The target is a DUF1919 domain-containing protein from Lactobacillales.

Target sequence: MEILNKIKNSMIYSTASLRRSKLSNPNITIISNNCWGGMVSKSFGLRYNSPTAGLFIMSDDYIIFLNDLENYLKEKLVFIDPKDSKHSEYFRKKNIEVNYPVGLLKDIEIFFVHYASEEEAKKKWERRTKRVDLNNLLVKISEQNDFTSKTLEDFSALKYDKKIAFVGSDYKGKEVHRVVKFKKNEDKDLDINAEPRITKAMIDLINR

Starting minibinder sequence: MLTLREMVSAIKELSPEEQEELIEFAAEEALLVGRVTDLEASKRQLREVFERLNKGEITEEEAAEAIRKLHGIPPNQ

Here is the predicted structure of the unmutated complex.
Amino acid sequence: MEILNKIKNSMIYSTASLRRSKLSNPNITIISNNCWGGMVSKSFGLRYNSPTAGLFIMSDDYIIFLNDLENYLKEKLVFIDPKDSKHSEYFRKKNIEVNYPVGLLKDIEIFFVHYASEEEAKKKWERRTKRVDLNNLLVKISEQNDFTSKTLEDFSALKYDKKIAFVGSDYKGKEVHRVVKFKKNEDKDLDINAEPRITKAMIDLINR
Amino acid sequence: MLTLREMVSAIKELSPEEQEELIEFAAEEALLVGRVTDLEASKRQLREVFERLNKGEITEEEAAEAIRKLHGIPPNQ
């Protein structure tokens, strides 16, 4: 499985320029609660027009973030000791080691899983935030961590034109896209490599 | 990111089910980007390459070239 994903991703990224030619909207800002947004950008050979790349945000915090996106993007990003995270009990219960920067944006936490330092995370967050086009958003949520049916209900009620929710559980909704593959040893977290990135449906959504 | 040669070596480590999933993925991707016009023909051609590779009837280099031509992947160094 891991080898298969490496092969698939290598094929995807090596043909990114061919795929980019299918987009009429290459400047789209993708907001995502996990690394999917950055992976889509890379799959199409696009610049990252969103700070939500290489990171994840817990589901409850993500809904809070999305309910006031413009103001949250203006908030100062600061960093906390992982042990002081309001989610530390969740990580302890799951035996997850947090060895990456933990950002705090007002009252939400951001886990910079693919960043080597707070300095790198801050610099890239600030730079990419300036590229956000609030009038050209694709907003995406994945079933992971503290996600529940209420999370999906709240997401569906948000007034974003382009929304999509990837779920593995039997949830319903017009923005819902069923993904039947969960991460190893976790029924609540989808395998991000199984989340569609380059399908005709995704191209049509980006272009819409 | 794997080079094409590294990718071919890795293909041999996949289960039959994983190889079929990869064949379907690669053929669908080639159709989407316009490298092929016949999905089932593309699958059939990729399957033949994988079978010959698995049986040792072609070298990894020969398989890589065949896959490159079928999938439209630029050469990797």

All structures described here, and all gains, losses and ties in binding, are computed rather than measured.

In round 1, the V33N variant's predicted binding parallels that of the parent sequence, meaning the best design so far, which changes only when a variant beats it. In the binder's second helix, Val33 rests against target Leu18. The polar asparagine only grazes target Leu18, Arg19 and Lys22.

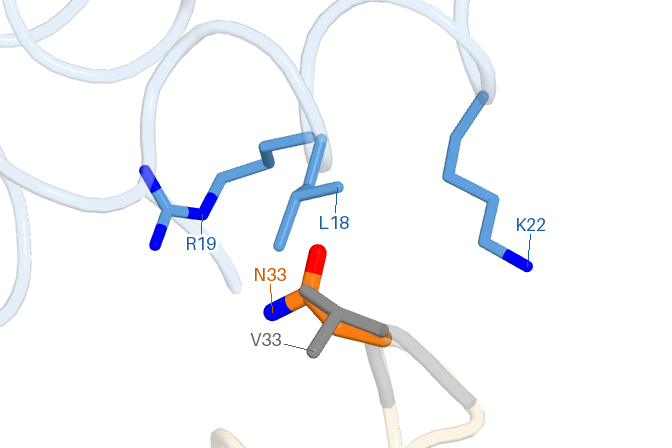
V33N near target Leu18, Arg19 and Lys22, with the old side chain gray, the new one orange and target residues blue. The close-ups each come from a single predicted structure, whose polar contacts are dashed; a bond that most other predictions lack is treated as absent in the text.

Round 2 assesses H71F, whose computed binding is on par with the parent sequence. His71, in the binder's fourth helix, meets target Met11, whereas phenylalanine finds no lasting partner. Binder Leu22 also loses Met11, so these particular contacts appear dispensable.

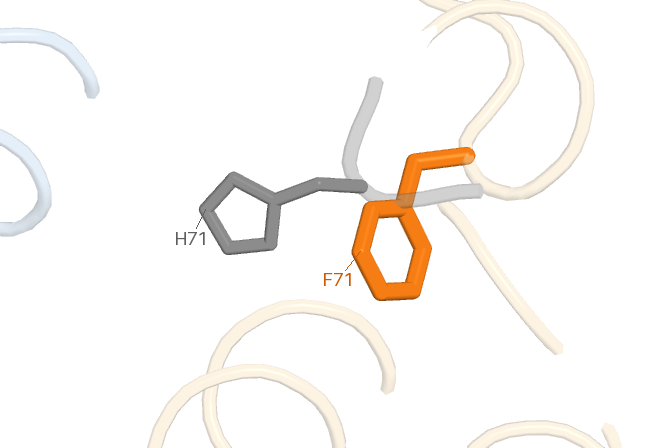
H71F, with the old binder laid onto the new pose and no target residue close enough to draw.

In round 3, L22E is very harmful to predicted binding. Leu22, in the binder's second helix, lies against target Leu4, Ile7 and Met11, a hydrophobic stripe along a helix. The glutamate variant cannot be placed reliably on the target, probably because burying a charge in that stripe is costly.

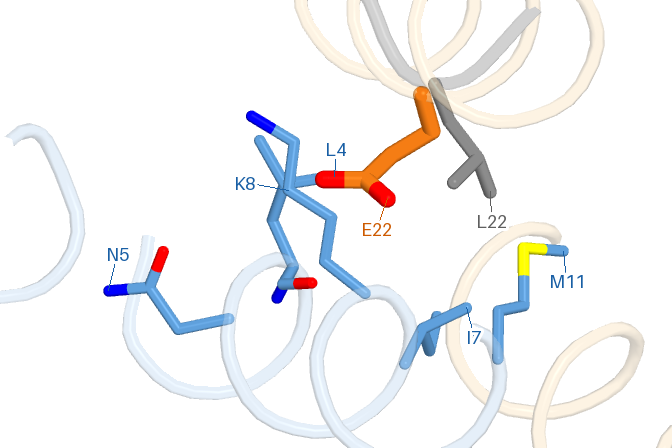
L22E laid onto the earlier design's pose, near target Leu4, Ile7, Lys8 and Met11.

Carrying S42A in round 4, the binder forms a modelled interaction that matches that of the parent sequence. Position 42 lies in the binder's third helix, where neither serine nor alanine keeps contact with the target.

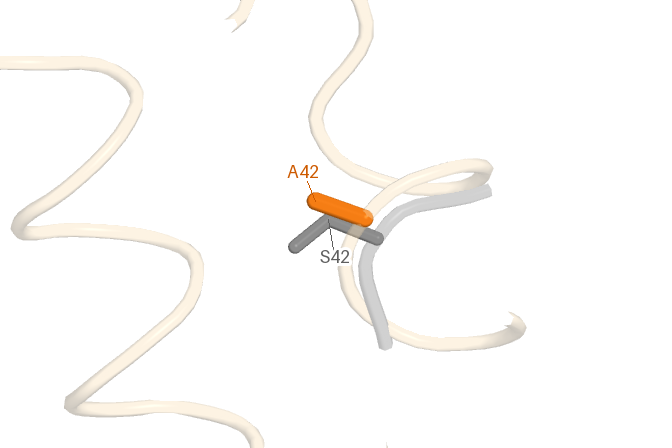
S42A, with no target residue close enough to draw.

Introducing E29L in round 5 is predicted to raise binding, and the replacement is kept. Glu29, in the binder's second helix, forms a salt bridge with target Arg19; leucine gives this up and settles against target Met11. Covering the nonpolar methionine is plausibly worth more than an ion pair that must compete with water.

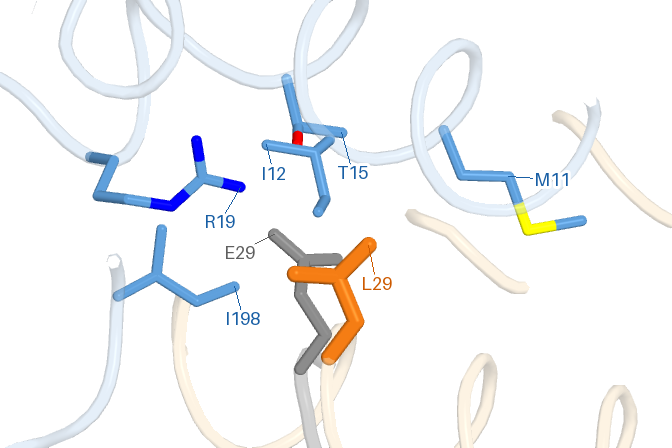
E29L near target Met11, Ile12, Thr15 and Arg19.

Owing to F25P in round 6, the modelled complex weakens greatly. Binder Phe25 spans target Lys8, Met11 and Ile12, while proline reaches only Lys8. Binder Glu21 loses its salt bridge to that lysine, and binder Glu13 leaves target Ile3. Besides removing a broad aromatic surface, proline probably distorts the second helix, since it cannot donate a backbone hydrogen bond.

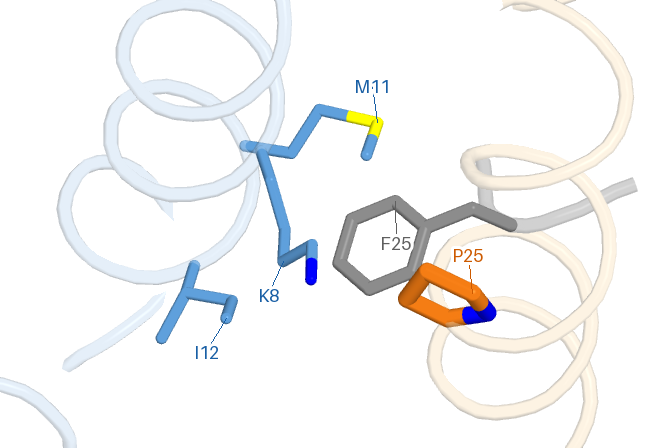
F25P near target Lys8, Met11 and Ile12.

In round 7, the I11V+L32P+I73M variant underperforms the parent sequence in predicted binding. Binder position 11 skims target Ile7 with either side chain. Binder position 32 shifts from target Ile198 to Thr199 and Lys200, and the binder's loop residue 73 loses its faint contact with target Ser14. Proline in the second helix is a reasonable suspect, but the replacements are not tested separately.

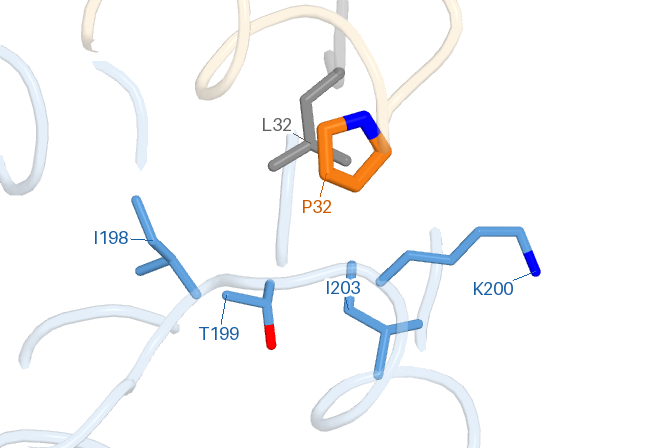
L32P near target Ile198, Thr199, Lys200 and Ile203.

Round 8 examines A26M, and its expected binding is level with the parent sequence. Both side chains reach target Met11 from the binder's second helix, and binder Met1 picks up target Ser14. There seems to be room for a longer, flexible residue, but no reward for it.

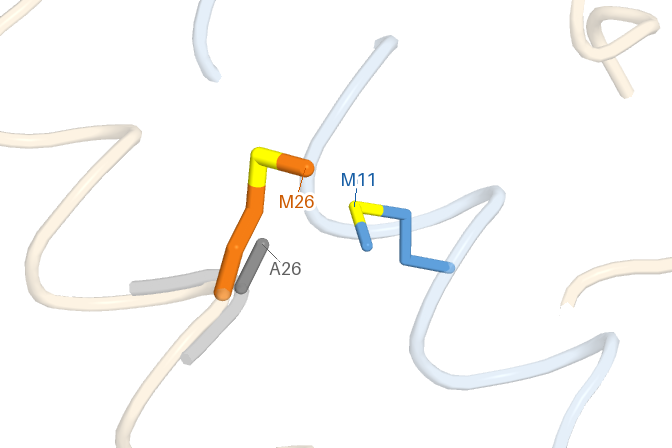
A26M beside target Met11.

In round 9, L14R+L22I+F25D is harmful to computed binding. In a binder loop, Arg14 keeps leucine's contacts with target Ile3 and Leu4 but loses Ile7. Binder Ile22 keeps target Leu4 and Ile7 but loses Met11, and binder Asp25 retains only a trace of contact with that methionine. Despite some new contacts elsewhere, bringing charges to this nonpolar surface is a likely cost, though no single replacement can be blamed.

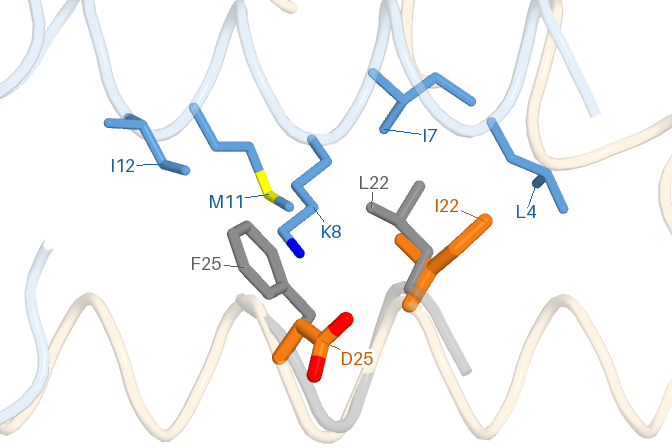
L22I+F25D near target Leu4, Ile7, Lys8, Met11 and Ile12.

Carrying L32H in round 10, the binder forms a stronger predicted interaction than the parent sequence does, and histidine is carried forward. In the binder's second helix, Leu32 leans on target Ile198, whereas His32 merely brushes target Lys22. The contacts do not explain the gain.

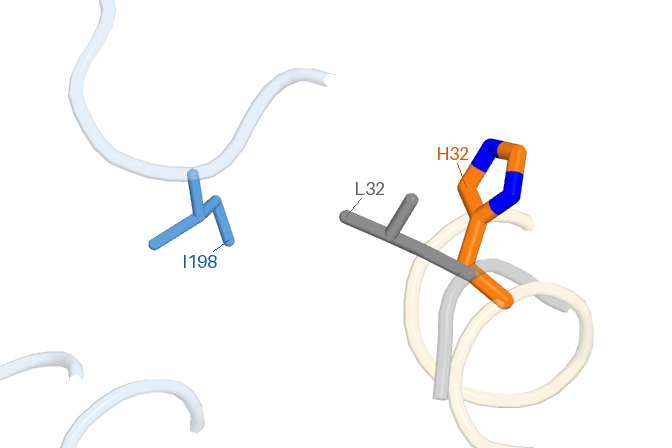
L32H near target Ile198.

Introducing F25Q in round 11 is expected to lower binding. Binder Gln25 stays against target Lys8 and hydrogen-bonds to its backbone, but gives up target Met11 and Ile12. Glutamine is comfortable in helices, so this result suggests that the ring's hydrophobic coverage matters in itself.

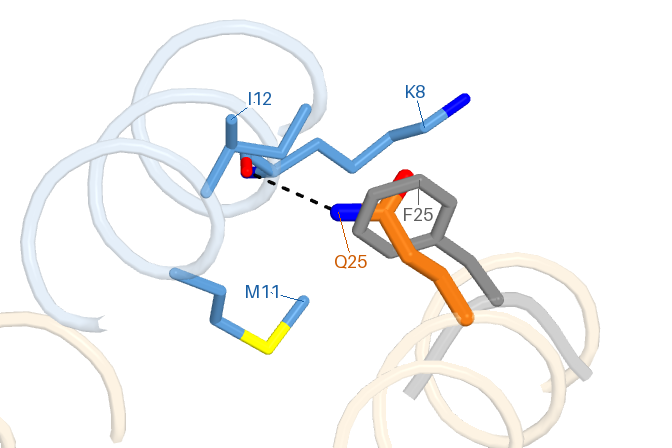
F25Q near target Lys8, Met11 and Ile12.

With L29M in round 12, the complex is predicted to weaken. Binder Met29 keeps leucine's contact with target Met11 and adds target Ile12, so lost contacts are not the explanation. The more flexible methionine may pay a higher price for being held in place.

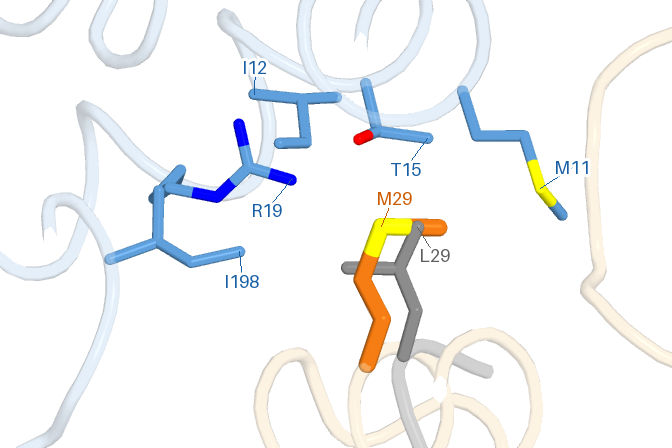
L29M near target Met11, Ile12, Thr15 and Arg19.

In round 13, the L2M variant's modelled binding parallels that of the parent sequence. In the binder's N-terminal loop, either residue lies against target Lys6 and Ile7 and makes a backbone hydrogen bond to target Ser10. A flexible nonpolar side chain of similar size apparently serves equally well.

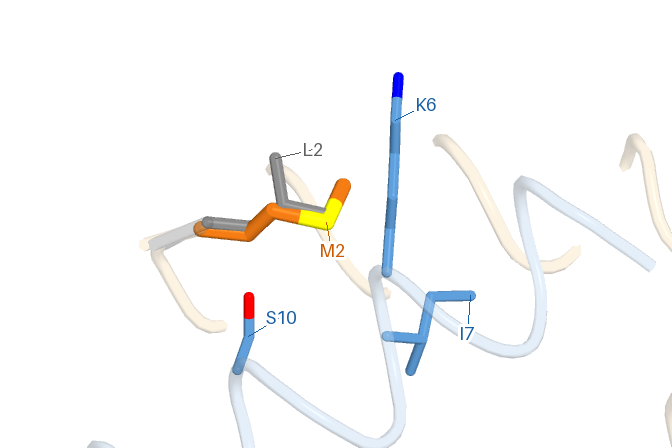
L2M near target Lys6, Ile7 and Ser10.

Round 14 assesses M1S+L2F+V33S, whose predicted binding is weaker than that of the parent sequence. Binder Met1 covers target Ser10, Tyr13 and Ser14, all of which the short serine loses. Binder Phe2 still meets target Lys6, Ile7 and Ser10, but without the backbone hydrogen bond. Binder Ser33 trades valine's firm contact with target Leu18 for glancing ones around it. Any of these losses could contribute.

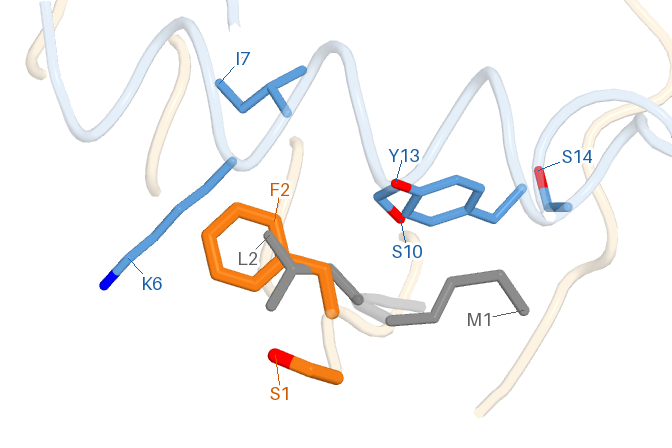
M1S+L2F near target Lys6, Ile7, Ser10, Tyr13 and Ser14.

In round 15, E13L is inconsequential for computed binding. Glutamate and leucine both touch target Ile3 from the binder's first helix. The carbon stem of glutamate may already supply what that contact needs.

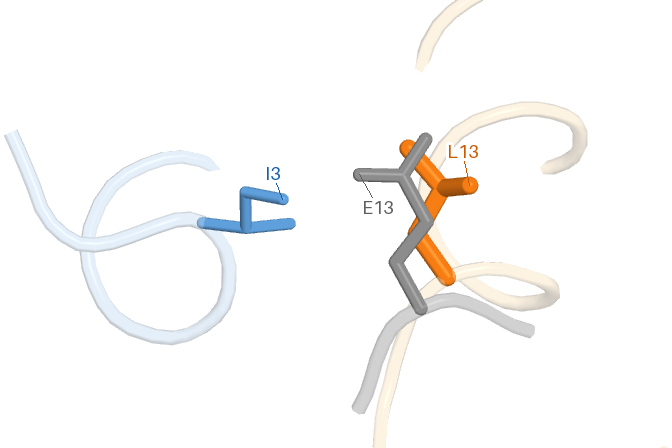
E13L beside target Ile3.

Carrying M7I+A10G+V33N in round 16, the binder forms a stronger modelled interaction than the parent sequence does, and all three replacements are kept. In the binder's first helix, isoleucine at position 7 retains target Ile7 and Ser10 but loses Met11, while Gly10 loosens alanine's contact with target Ile7. Binder Asn33 stays against target Leu18 and hydrogen-bonds to target Thr15 and Arg19. Elsewhere, binder Leu29, His32 and Ile73 gain target Ile12, Ile198 and Thr15, respectively, as binder Leu22 and Phe25 leave target Met11. Since V33N is neutral in round 1, its hydrogen bonds seem to depend on the surrounding sequence, and the credit cannot be assigned to it alone.

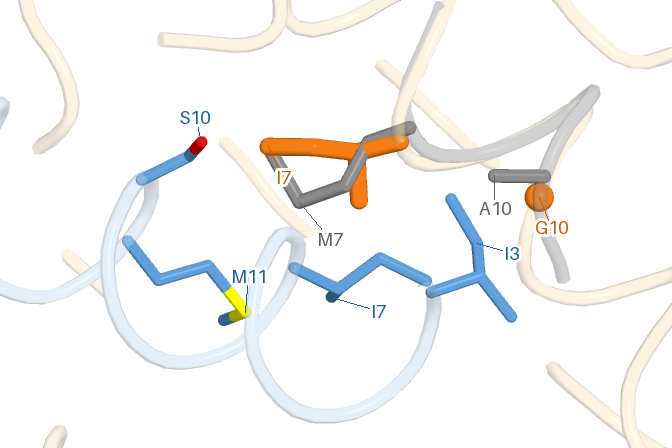
M7I+A10G near target Ile3, Ile7, Ser10 and Met11.

Introducing E21A in round 17 is predicted to leave binding intact, and the parent sequence stays. Glu21, in the binder's second helix, touches target Leu4 and forms a salt bridge with target Lys8; alanine only skims Leu4. Binder Glu18 also loses its hydrogen bond to the backbone of target Met1. These polar links appear to add little.

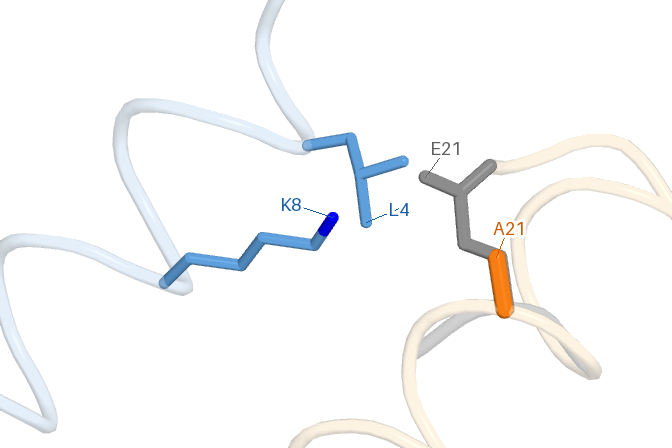
E21A near target Leu4 and Lys8.

Owing to N33L in round 18, the computed complex weakens. Binder Leu33 touches target Thr15 and Leu18, but its side chain cannot make asparagine's hydrogen bonds to target Thr15 and Arg19. As the two residues are similar in size, those bonds probably contribute in this background.

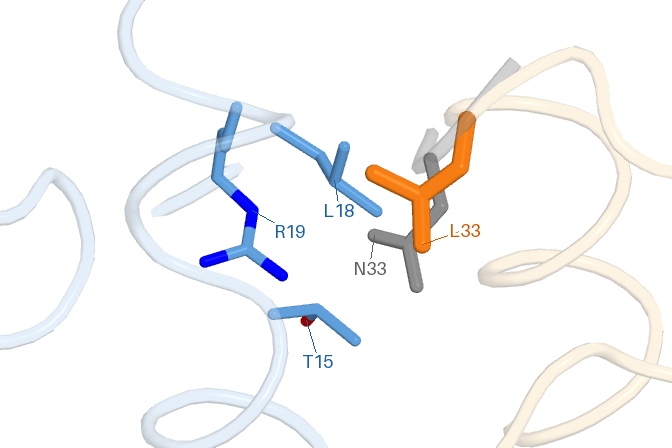
N33L near target Thr15, Leu18 and Arg19.

The best design overall is that of round 16, which carries M7I+A10G+E29L+L32H+V33N. Its predicted binding is far better than that of the starting minibinder, and its interface is modelled with confidence.

Final sequence: MLTLREIVSGIKELSPEEQEELIEFAAELALHNGRVTDLEASKRQLREVFERLNKGEITEEEAAEAIRKLHGIPPNQ

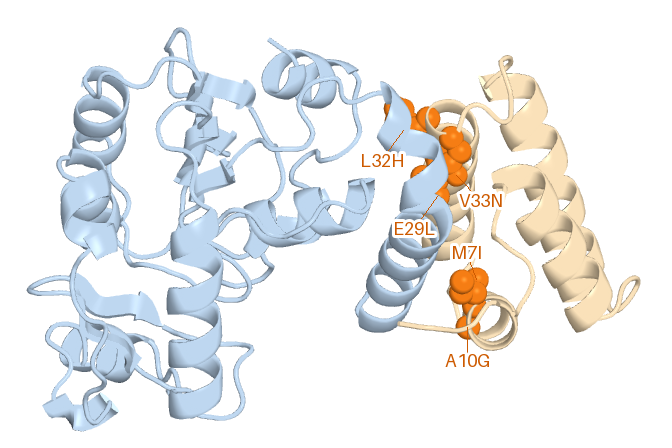
The whole final complex, with the target pale blue, the binder pale orange and the side chains that differ from the start as orange spheres.

Against this target, the predictions favor a binder helix that lays nonpolar side chains along target Leu4, Ile7, Met11 and Ile12. Binder positions 22, 25 and 29 carry this surface: leucine at 22, the large phenylalanine ring at 25, and leucine in preference to glutamate or methionine at 29. Further along that helix they favor polar residues, with histidine over leucine at 32, and asparagine at 33 when it can hydrogen-bond to target Thr15 and Arg19. The binder's nonpolar N-terminus also seems worth keeping, with leucine or methionine at 2, although binder Met1 is never replaced on its own.

The predictions disfavor proline in the binder's second helix, a negative charge at 22, a polar side chain at 25, and leucine in place of a hydrogen-bonded Asn33. They are indifferent to the single replacements tried at binder positions 13, 21, 26, 42 and 71, and give little reason to protect the salt bridges to target Lys8 and Arg19.